The target was the universal stress protein from Gammaproteobacteria: MSYQHILVAVDLSDASHKLIEKAIAQAKPTNSQLSIVFVDEEHIVKDSQEEKRFTQKLQSLAESCDYPITETLIVMGDLHMKVAGLVENKEFDLVVFGHHHNLISRMFSSAPKLVNNVNADLLVVYLDD

Starting antibody Fv (heavy chain H: and light chain L:, each numbered sequentially; target residues take no prefix): VH: QVQLQESGPGLVKPSETLSLTCTVSGFSKDYALNHWVRQAPGKGLEWLGVIKNDGETYYNTPFTSRLTISVDTSKNQFSLKLSSVTAADTAVYYCARLEWYYGIHWGQGTLVTVSS VL: EIVLTQSPDFQSVTPKEKVTITCRASQSVGLLLHWYQQKPDQSPKLLIKHANKLQSGIPSRFSGSGSGTDFTLTINSLEAEDAATYYCQQTFSDIRTFGQGTKLEIK

The two are predicted to dock like this:
Amino acid sequence: MSYQHILVAVDLSDASHKLIEKAIAQAKPTNSQLSIVFVDEEHIVKDSQEEKRFTQKLQSLAESCDYPITETLIVMGDLHMKVAGLVENKEFDLVVFGHHHNLISRMFSSAPKLVNNVNADLLVVYLDD
Amino acid sequence: QVQLQESGPGLVKPSETLSLTCTVSGFSKDYALNHWVRQAPGKGLEWLGVIKNDGETYYNTPFTSRLTISVDTSKNQFSLKLSSVTAADTAVYYCARLEWYYGIHWGQGTLVTVSS
Amino acid sequence: EIVLTQSPDFQSVTPKEKVTITCRASQSVGLLLHWYQQKPDQSPKLLIKHANKLQSGIPSRFSGSGSGTDFTLTINSLEAEDAATYYCQQTFSDIRTFGQGTKLEIK
């Protein structure tokens, strides 16, 4: 399976590195583009100073990755609708995210809405922390 | 900032085991790739291997039978053991650590001489 | 194993000249090729990551280009402080490798 642009959804927990490693493994053989989204499910980004801090944190993560990162993104609010919008607007063809008590699991607890709204392949990585 | 310091004996006898430790200070126990690289006098850089914080390792092909890299995350240390050394293993040994948020950091290097 | 072959092995250069160093990989490494600088008695220093991404604190006279198997490091106006050995490194494979190095000296 060959993907052109892969999106990895992270919560910046320790488990996020496993998600990124899985996405890189999918991207490497075909030189796919790889982008990272921070999904703020718990509304921890409360003002513009916090948004700037998390943006810098995402940029630092992207700079340290063992694979070129095309874009870093922050998503807040209704997660399944925001992820679906990103897929449609930026033409991601694979979304990688974790199945655990992280922010991605809320996306899948609305599973019928997510499946119907996301027009891309989904890779769910089991996170056992 | 993150700092790396190699430690261990500077002189090792032929046929014995070369043992080095890299102590990491400054930053957290986050995701990292922990590397060993060496450089024989007057020669180029030679990548030896890597260990991830979860214990997964990859070794350069010539060293697979002699090299062991280990990590102790509770002590913020990772280590190198190279068995059955010869004069050809005389080199400056560098540790290097790629951290999730802070990029790659190198130790200062330590010269290990293999001699009788 | 992915072999990286640098060219030239050695170059004696005059300040202010443009310097080009090449690195050829034995198989495609995509963009996963990096450039290091090493001065005598110092640790290697990352200059460029992922073929063309200049690292923070590195002078803009350094640049990188290429993809796949053919890569180039360029120094557009050599300074005396650029006398060093330069290495390419690939991280496409879990078994990383370095090129043999290119030593630059000032005339």
């Amino acid at each position: 399976m060959s993907y052109q642009h892969i999106l990895v959804a992270v919560d910046l927990s320790d488990a996020s590195h496993k998600l990124i490693e899985k996405a890189i493994a999918q991207a490497k053989p075909t030189n796919s583009q790889l982008s990272i989204v921070f999904v703020d499910e718990e509304h921890i980004v409360k003002d513009s100073q916090e948004e700037k801090r998390f943006t810098q944190k995402l940029q630092s993560l992207a700079e340290s990755c063992d694979y070129p990162i095309t874009e870093t993104l922050i998503v807040m609010g209704d997660l399944h609708m925001k992820v679906a919008g990103l897929v449609e607007n930026k033409e991601f063809d694979l979304v990688v995210f974790g199945h655990h008590h992280n922010l991605i699991s809320r996306m899948f607890s609305s599973a019928p809405k997510l499946v119907n709204n996301v027009n891309a392949d989904l890779l769910v990585v089991y996170l056992d922390d | 900032q993150v700092q790396l310091q190699e430690s261990g004996p500077g002189l090792v006898k032929p046929s014995e085991t070369l043992s080095l430790t890299c102590t990491v200070s400054g930053f957290s126990k986050d995701y990292a790739l922990n590397h060993w690289v060496r450089q024989a006098p007057g020669k180029g850089l030679e990548w030896l291997g890597v260990i991830k914080n979860d214990g997964e390792t990859y070794y350069n092909t010539p060293f697979t039978s002699r090299l062991t890299i280990s990590v102790d995350t509770s002590k913020n240390q990772f280590s190198l053991k190279l068995s059955s050394v010869t004069a050809a293993d005389t080199a400056v040994y560098y540790c290097a650590r790629l951290e999730w948020y802070y990029g790659i950091h190198w130790g200062q290097g330590t010269l290990v001489t293999v001699s009788s | 194993e992915i072999v990286l072959t640098q060219s030239p092995d050695f170059q004696s250069v005059t300040p202010k000249e443009k310097v080009t160093i090449t690195c050829r990989a034995s198989q495609s490494v995509g963009l996963l090729l990096h450039w290091y600088q090493q001065k005598p008695d110092q640790s290697p220093k990352l200059l460029i990551k992922h073929a063309n991404k200049l690292q923070s604190g590195i002078p803009s006279r350094f640049s990188g280009s290429g993809s796949g198997t053919d890569f180039t490091l360029t120094i557009n106006s050599l300074e005396a402080e650029d006398a060093a050995t330069y290495y390419c490194q690939q991280t496409f494979s879990d078994i990383r490798t370095f090129g043999q190095g290119t030593k630059l000296e000032i005339k």

Every structure and outcome here was computed, and none was measured in the laboratory.

## Mutant 1

Arginine in place of L:Lys49, with tyrosine in place of L:His50, was predicted to impair binding severely. In the parent, the best design so far, L:Lys49 hydrogen-bonded to the Glu63 backbone, while L:His50 bonded to the Cys65 backbone and lay against Tyr67 and Pro68. The mutant could not be placed reliably, perhaps because larger side chains fitted poorly where this target helix ran into a loop.

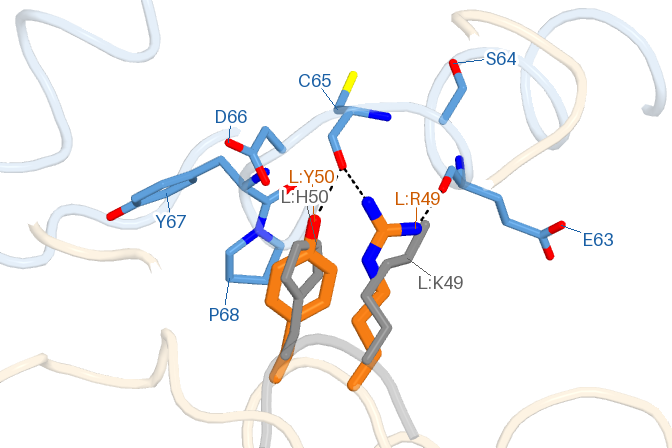
Arginine in place of L:Lys49 and tyrosine in place of L:His50, with old side chains gray, new ones orange and target residues Glu63 to Pro68 blue. The close-ups each come from a single predicted structure, whose polar contacts are dashed; some don't hold up in repeat predictions, and the text doesn't count them.

## Mutant 2

Threonine in place of H:Tyr31 and lysine in place of L:Leu31 were predicted to impair binding greatly. The tyrosine had rested on His17 and hydrogen-bonded to Glu21, and the leucine had covered Pro68. No dependable complex emerged, but threonine lacks tyrosine's reach, and a charged lysine seemed a poor partner for proline.

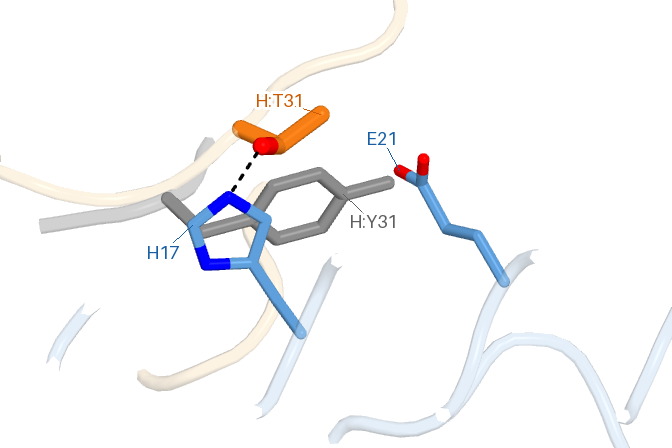
Threonine in place of H:Tyr31, with target His17 and Glu21.

## Mutant 3

Glutamate in place of H:Asp30, alongside valine in place of H:Tyr101, sharply impaired predicted binding. Glutamate kept a negative charge that had sat close to Asp14, while valine removed the ring lying against Lys57 and Leu61. The mutant's position was too uncertain to show which mattered.

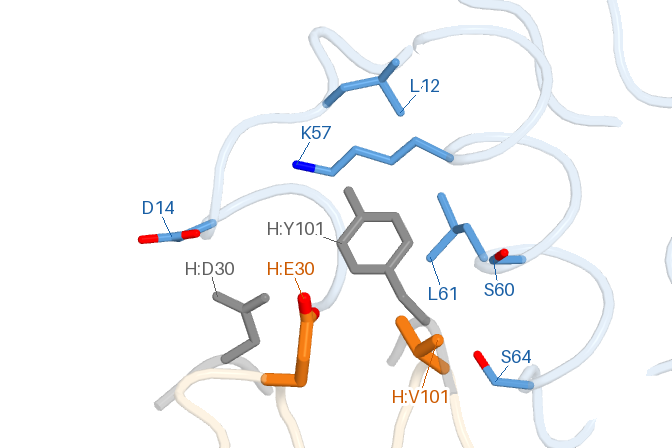
Glutamate in place of H:Asp30 and valine in place of H:Tyr101, with target Asp14, Lys57 and Leu61.

## Mutant 4

Lysine in place of H:Leu33 and phenylalanine in place of H:Trp100 were predicted to improve binding, and both were carried forward. Where leucine had only grazed Asp66, lysine formed salt bridges with Glu21 and Asp66. Phenylalanine kept the tryptophan's packing against Ser16, His17, Ile20 and Leu61, but not Leu12 or Ser13, and the backbone hydrogen bond to Ser64 passed to H:Tyr101.

H:Tyr31 lost its hold on Glu21, and L:Thr91 its bond to Lys28. Pairing a positive charge with the acidic residues plausibly outweighed these losses, though neither mutation was tested alone.

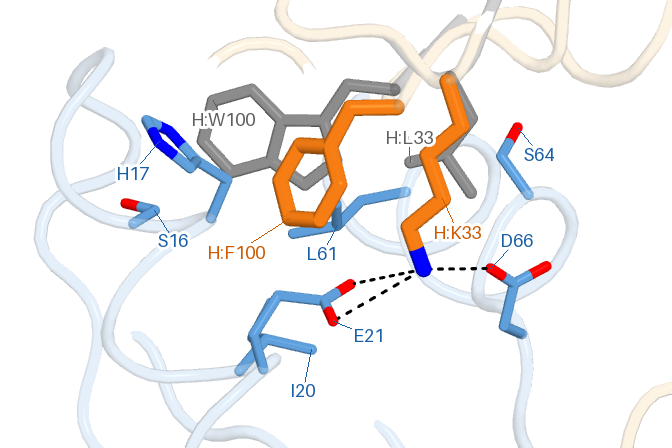
Lysine in place of H:Leu33 and phenylalanine in place of H:Trp100, with target His17, Glu21, Leu61 and Asp66.

## Mutant 5

Against this new parent, glutamate in place of H:Tyr101 and phenylalanine in place of L:Leu32 were predicted to impair binding severely. The tyrosine had contacted Leu61, and the leucine Lys28 and Tyr67. Charge beside hydrophobic Leu61, or crowding near Tyr67, might explain why no convincing complex formed.

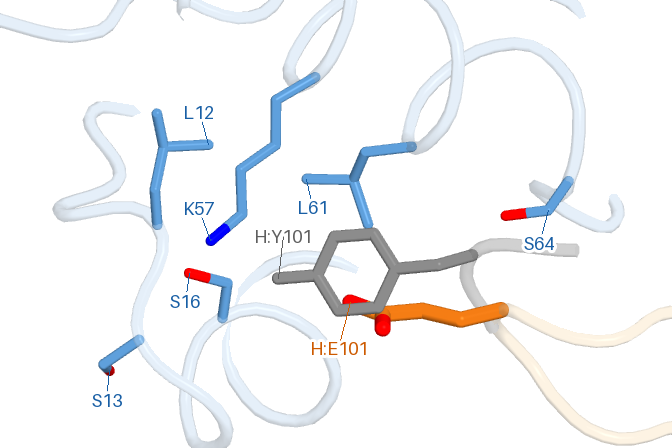
Glutamate in place of H:Tyr101, with target Lys57, Leu61 and Ser64.

## Mutant 6

Histidine in place of H:Tyr101 and asparagine in place of L:Arg96 left predicted binding essentially unchanged, so the parent stayed. Histidine still packed against Leu61, although the backbone bond to Ser64 disappeared, suggesting that another ring could serve here. Asparagine made no lasting contact, but this parent's arginine had only brushed Asp66.

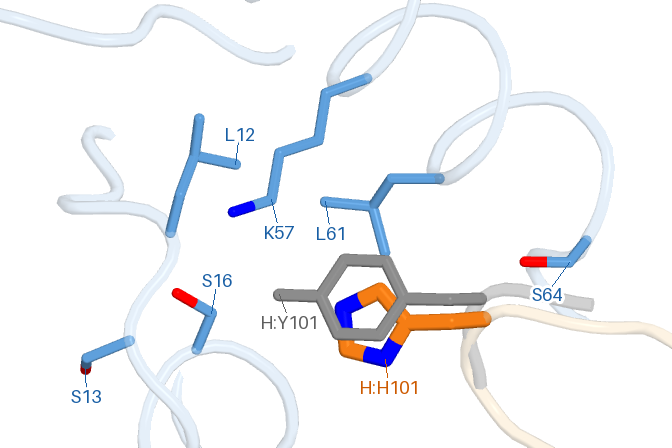
Histidine in place of H:Tyr101, with target Leu61 and Ser64.

## Mutant 7

Tyrosine in place of H:Gly103, with serine in place of L:Lys49, was predicted to impair binding greatly. The framework lysine had hydrogen-bonded to the backbone of Glu63, Ser64 and Cys65, probably beyond serine's reach. The glycine had skimmed Ser64, where a ring may have lacked room. The mutant's placement remained unresolved.

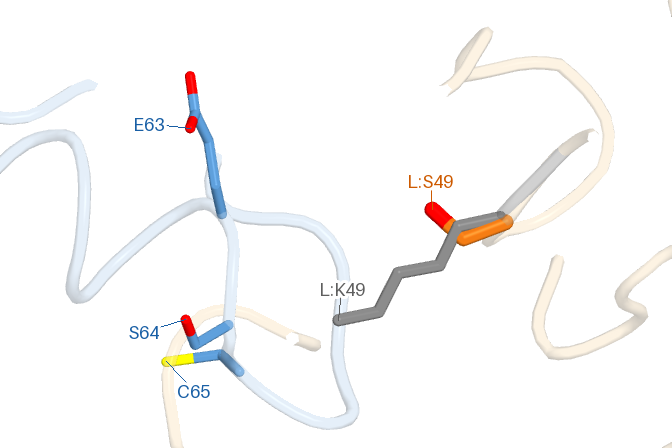
Serine in place of L:Lys49, overlaid on the parent's pose, with target Glu63, Ser64 and Cys65.

## Mutant 8

Leucine in place of H:Tyr31 and tyrosine in place of L:Leu31 strongly impaired predicted binding. The parent had set an aromatic ring against His17 and an aliphatic side chain against Pro68. Exchanging them gave no trustworthy structure, suggesting that shape mattered at one or both sites.

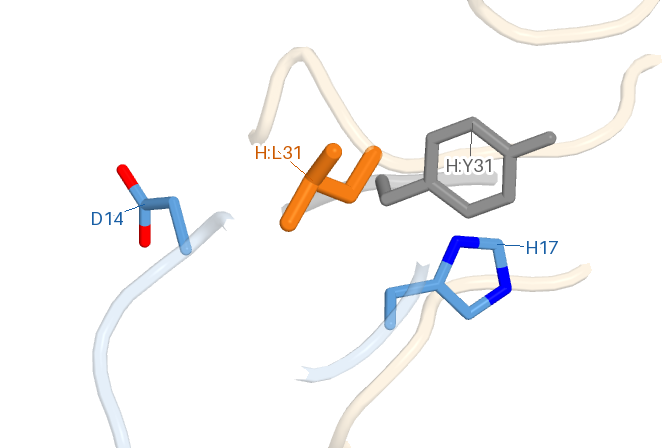
Leucine in place of H:Tyr31, with target Asp14 and His17.

## Mutant 9

Serine in place of L:Lys49, this time with lysine in place of L:His50, was predicted to impair binding severely. The side chains that had bonded to the Glu63–Cys65 backbone and packed against Tyr67 and Pro68 were gone, and no clear binding arrangement remained. A lysine one position along apparently could not compensate.

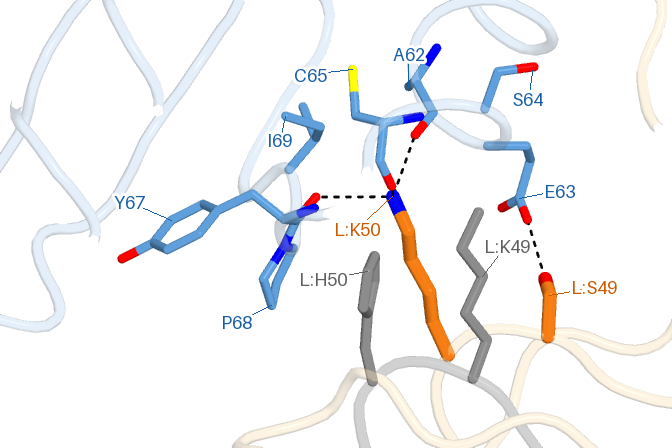
Serine in place of L:Lys49 and lysine in place of L:His50, with target Glu63, Cys65, Tyr67 and Pro68.

## Mutant 10

Glycine in place of both L:Leu31 and L:Leu32 was predicted to impair binding drastically. Between them, the leucines had covered Lys28, Tyr67 and Pro68. Glycine removed that nonpolar surface and may have loosened the antibody loop, and the mutant could not be positioned with confidence.

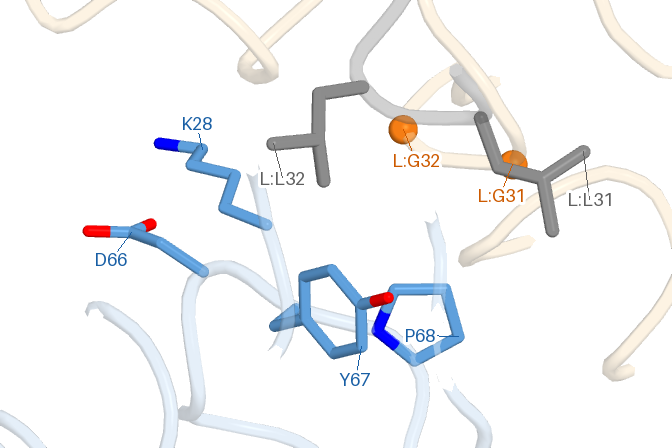
Glycine in place of L:Leu31 and L:Leu32, with target Lys28, Tyr67 and Pro68.

## Mutant 11

Leucine in place of H:Phe100 and tryptophan in place of L:Phe92 were predicted to improve binding, making this mutant the parent. Leucine kept His17 and Leu61 as partners and traded Ser16 and Ile20 for Asp14. Tryptophan preserved the packing and backbone bond at Lys28 and also reached Tyr67.

The antibody shifted: the H:Tyr31 backbone bonded to Asp14 and H:Lys52 formed a salt bridge with Glu21, although H:Asp30 approached the like-charged Asp14. Contacts from H:Tyr101 to Ser64, L:Leu32 to Lys28 and L:Lys49 to Cys65 were lost. The gain may have reflected this repositioning as much as either side chain.

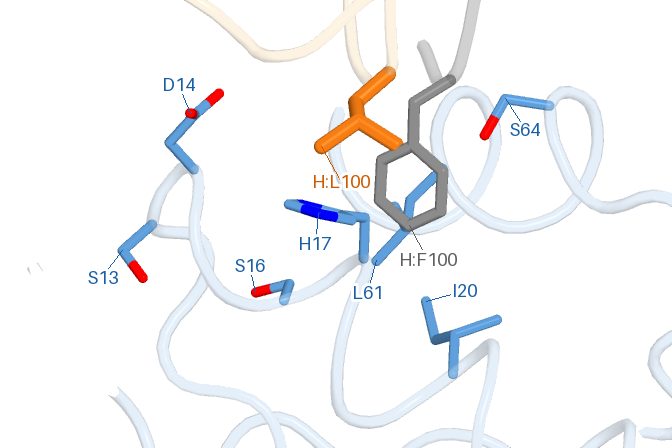
Leucine in place of H:Phe100, with target Asp14, His17 and Leu61.

## Mutant 12

Tryptophan in place of H:Leu100, with tyrosine in place of L:Trp92, was predicted to impair binding. H:Trp100 gained Ile20 and a backbone bond to Ser64 but left Asp14, while L:Tyr92 held Lys28 without packing against Tyr67. Glu21 switched from H:Lys52 to H:Lys33, and the bonds from H:Tyr31 to Asp14 and H:Tyr101 to Leu12 broke. The bulkier H:Trp100 may have displaced its neighbors.

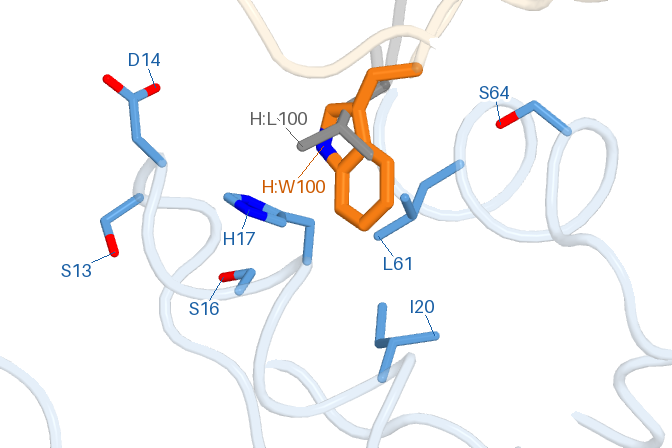
Tryptophan in place of H:Leu100, with target His17, Ile20, Leu61 and Ser64.

## Mutant 13

Tyrosine in place of H:Leu100 and valine in place of L:Gln55 greatly impaired predicted binding. Tyrosine added hydrogen bonds to Glu21 and, through its backbone, to Leu61 and Ser64; valine lost only a marginal contact with Glu63. The links from H:Tyr31 to Asp14 and H:Lys52 to Glu21 again disappeared, but the contacts did not explain so large a decline.

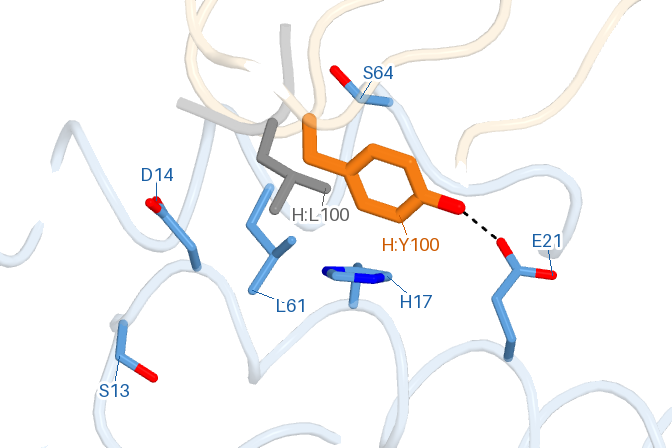
Tyrosine in place of H:Leu100, with target His17, Glu21, Leu61 and Ser64.

## Mutant 14

Glutamate in place of H:Lys52 and aspartate in place of L:Leu32 were predicted to impair binding severely. The salt bridge with Glu21 became a meeting of negative charges, and aspartate scarcely reached Asp66, Tyr67 and Pro68, where leucine had packed. Repulsion and lost packing probably both contributed.

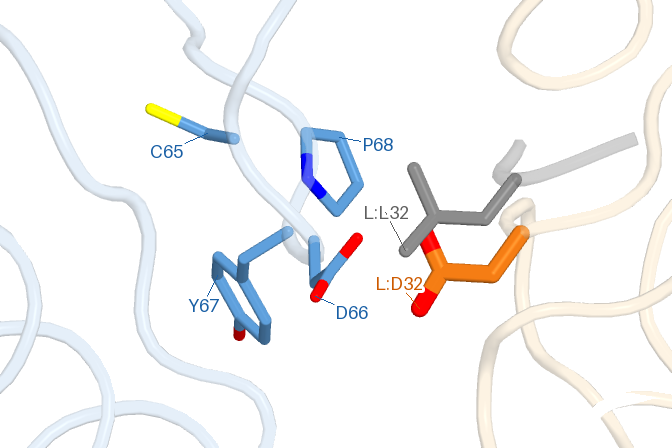
Aspartate in place of L:Leu32, with target Asp66, Tyr67 and Pro68.

## Mutant 15

Tyrosine in place of L:Thr91, together with aspartate in place of L:Trp92, was predicted to impair binding. Tyrosine lay against Asp66, which threonine had hardly touched. Aspartate retained the backbone bond to Lys28 but lost the packing against Lys28 and Tyr67, suggesting that the ring had offered something the bond alone could not.

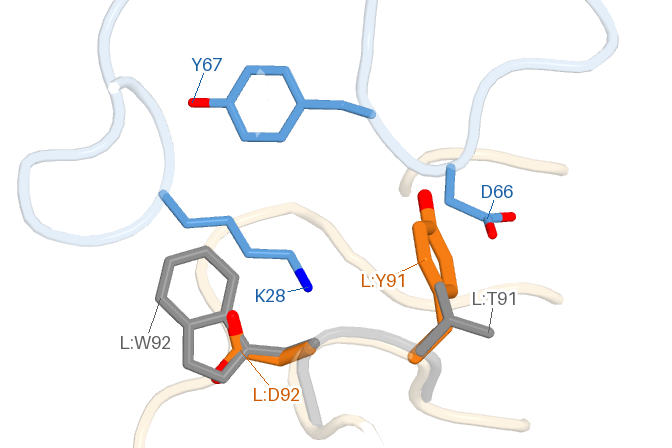
Tyrosine in place of L:Thr91 and aspartate in place of L:Trp92, with the parent overlaid on the new pose beside target Lys28, Asp66 and Tyr67.

## Mutant 16

Aspartate in place of H:Leu100 and asparagine in place of L:Leu32 sharply impaired predicted binding. H:Asp100 kept Leu61 and bonded to it backbone to backbone, but left Asp14 and His17. L:Asn32 exchanged packing along Asp66–Pro68 for a bond to the Asp66 backbone. These polar contacts seemed poor substitutes for the leucines' nonpolar surface.

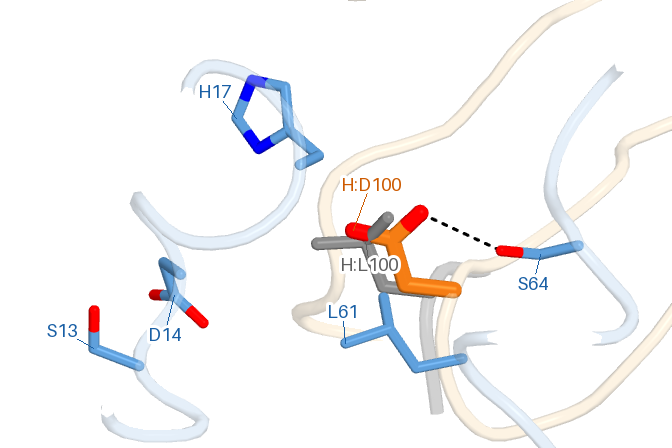
Aspartate in place of H:Leu100, with target Asp14, His17 and Leu61.

## Mutant 17

Alanine in place of H:Glu99 and phenylalanine in place of L:Trp92 were predicted to improve binding, and both were kept. Alanine, like glutamate, only grazed Ser64, and phenylalanine held Lys28 while giving up Tyr67. Elsewhere, H:Lys33 regained its salt bridge with Glu21 and the backbones of H:Tyr102 and H:Gly103 bonded to Ser64, although L:Leu32 left Asp66 and L:His50 lost its bond to Cys65. Removing a negative charge may have helped the heavy chain settle against this acidic surface.

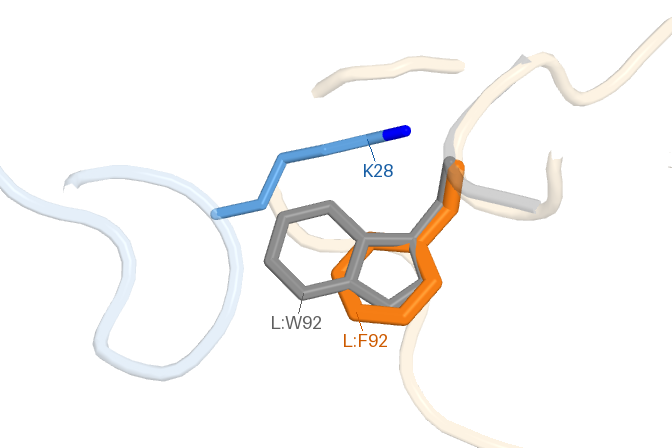
Phenylalanine in place of L:Trp92, with the parent overlaid on the new pose beside target Lys28.

## What the predictions favored

Mutant 17 ranked best, with predicted binding far better than the start. It carried lysine in place of H:Leu33, alanine in place of H:Glu99 and leucine in place of H:Trp100.

Its sequence was: VH: QVQLQESGPGLVKPSETLSLTCTVSGFSKDYAKNHWVRQAPGKGLEWLGVIKNDGETYYNTPFTSRLTISVDTSKNQFSLKLSSVTAADTAVYYCARLALYYGIHWGQGTLVTVSS VL: EIVLTQSPDFQSVTPKEKVTITCRASQSVGLLLHWYQQKPDQSPKLLIKHANKLQSGIPSRFSGSGSGTDFTLTINSLEAEDAATYYCQQTFSDIRTFGQGTKLEIK

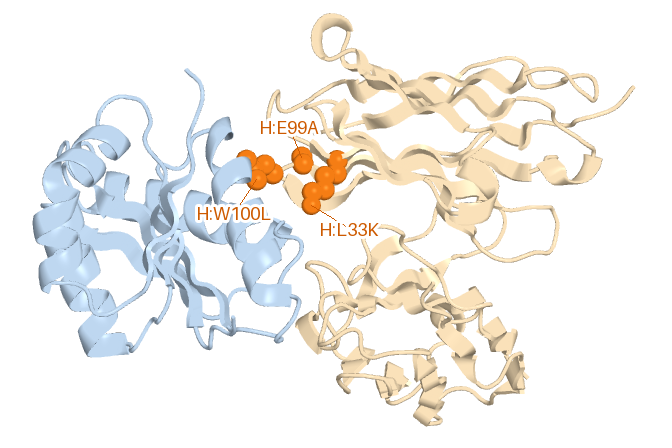
The final complex, with the target pale blue, the antibody pale orange and side chains differing from the start as orange spheres.

Because mutations came in pairs, the preferences of single positions remained inferences. On the heavy chain, the predictions favored positive charges, H:Lys33 and H:Lys52, facing the acidic patch of Glu21 and Asp66. They also favored a small, neutral H:Ala99, a medium-sized hydrophobic H:Leu100 against His17 and Leu61, and rings at H:Tyr31 and H:Tyr101, with histidine tolerated at the latter.

On the light chain, they favored nonpolar L:Leu31 and L:Leu32 and the L:His50 ring around Tyr67 and Pro68, the long L:Lys49 reaching the target backbone, and an aromatic L:Phe92 against Lys28. They disfavored acids facing Glu21, acidic or small polar residues at the packing sites, bulky rings in place of H:Leu100, and shortening the side chains that held the Glu63–Pro68 stretch.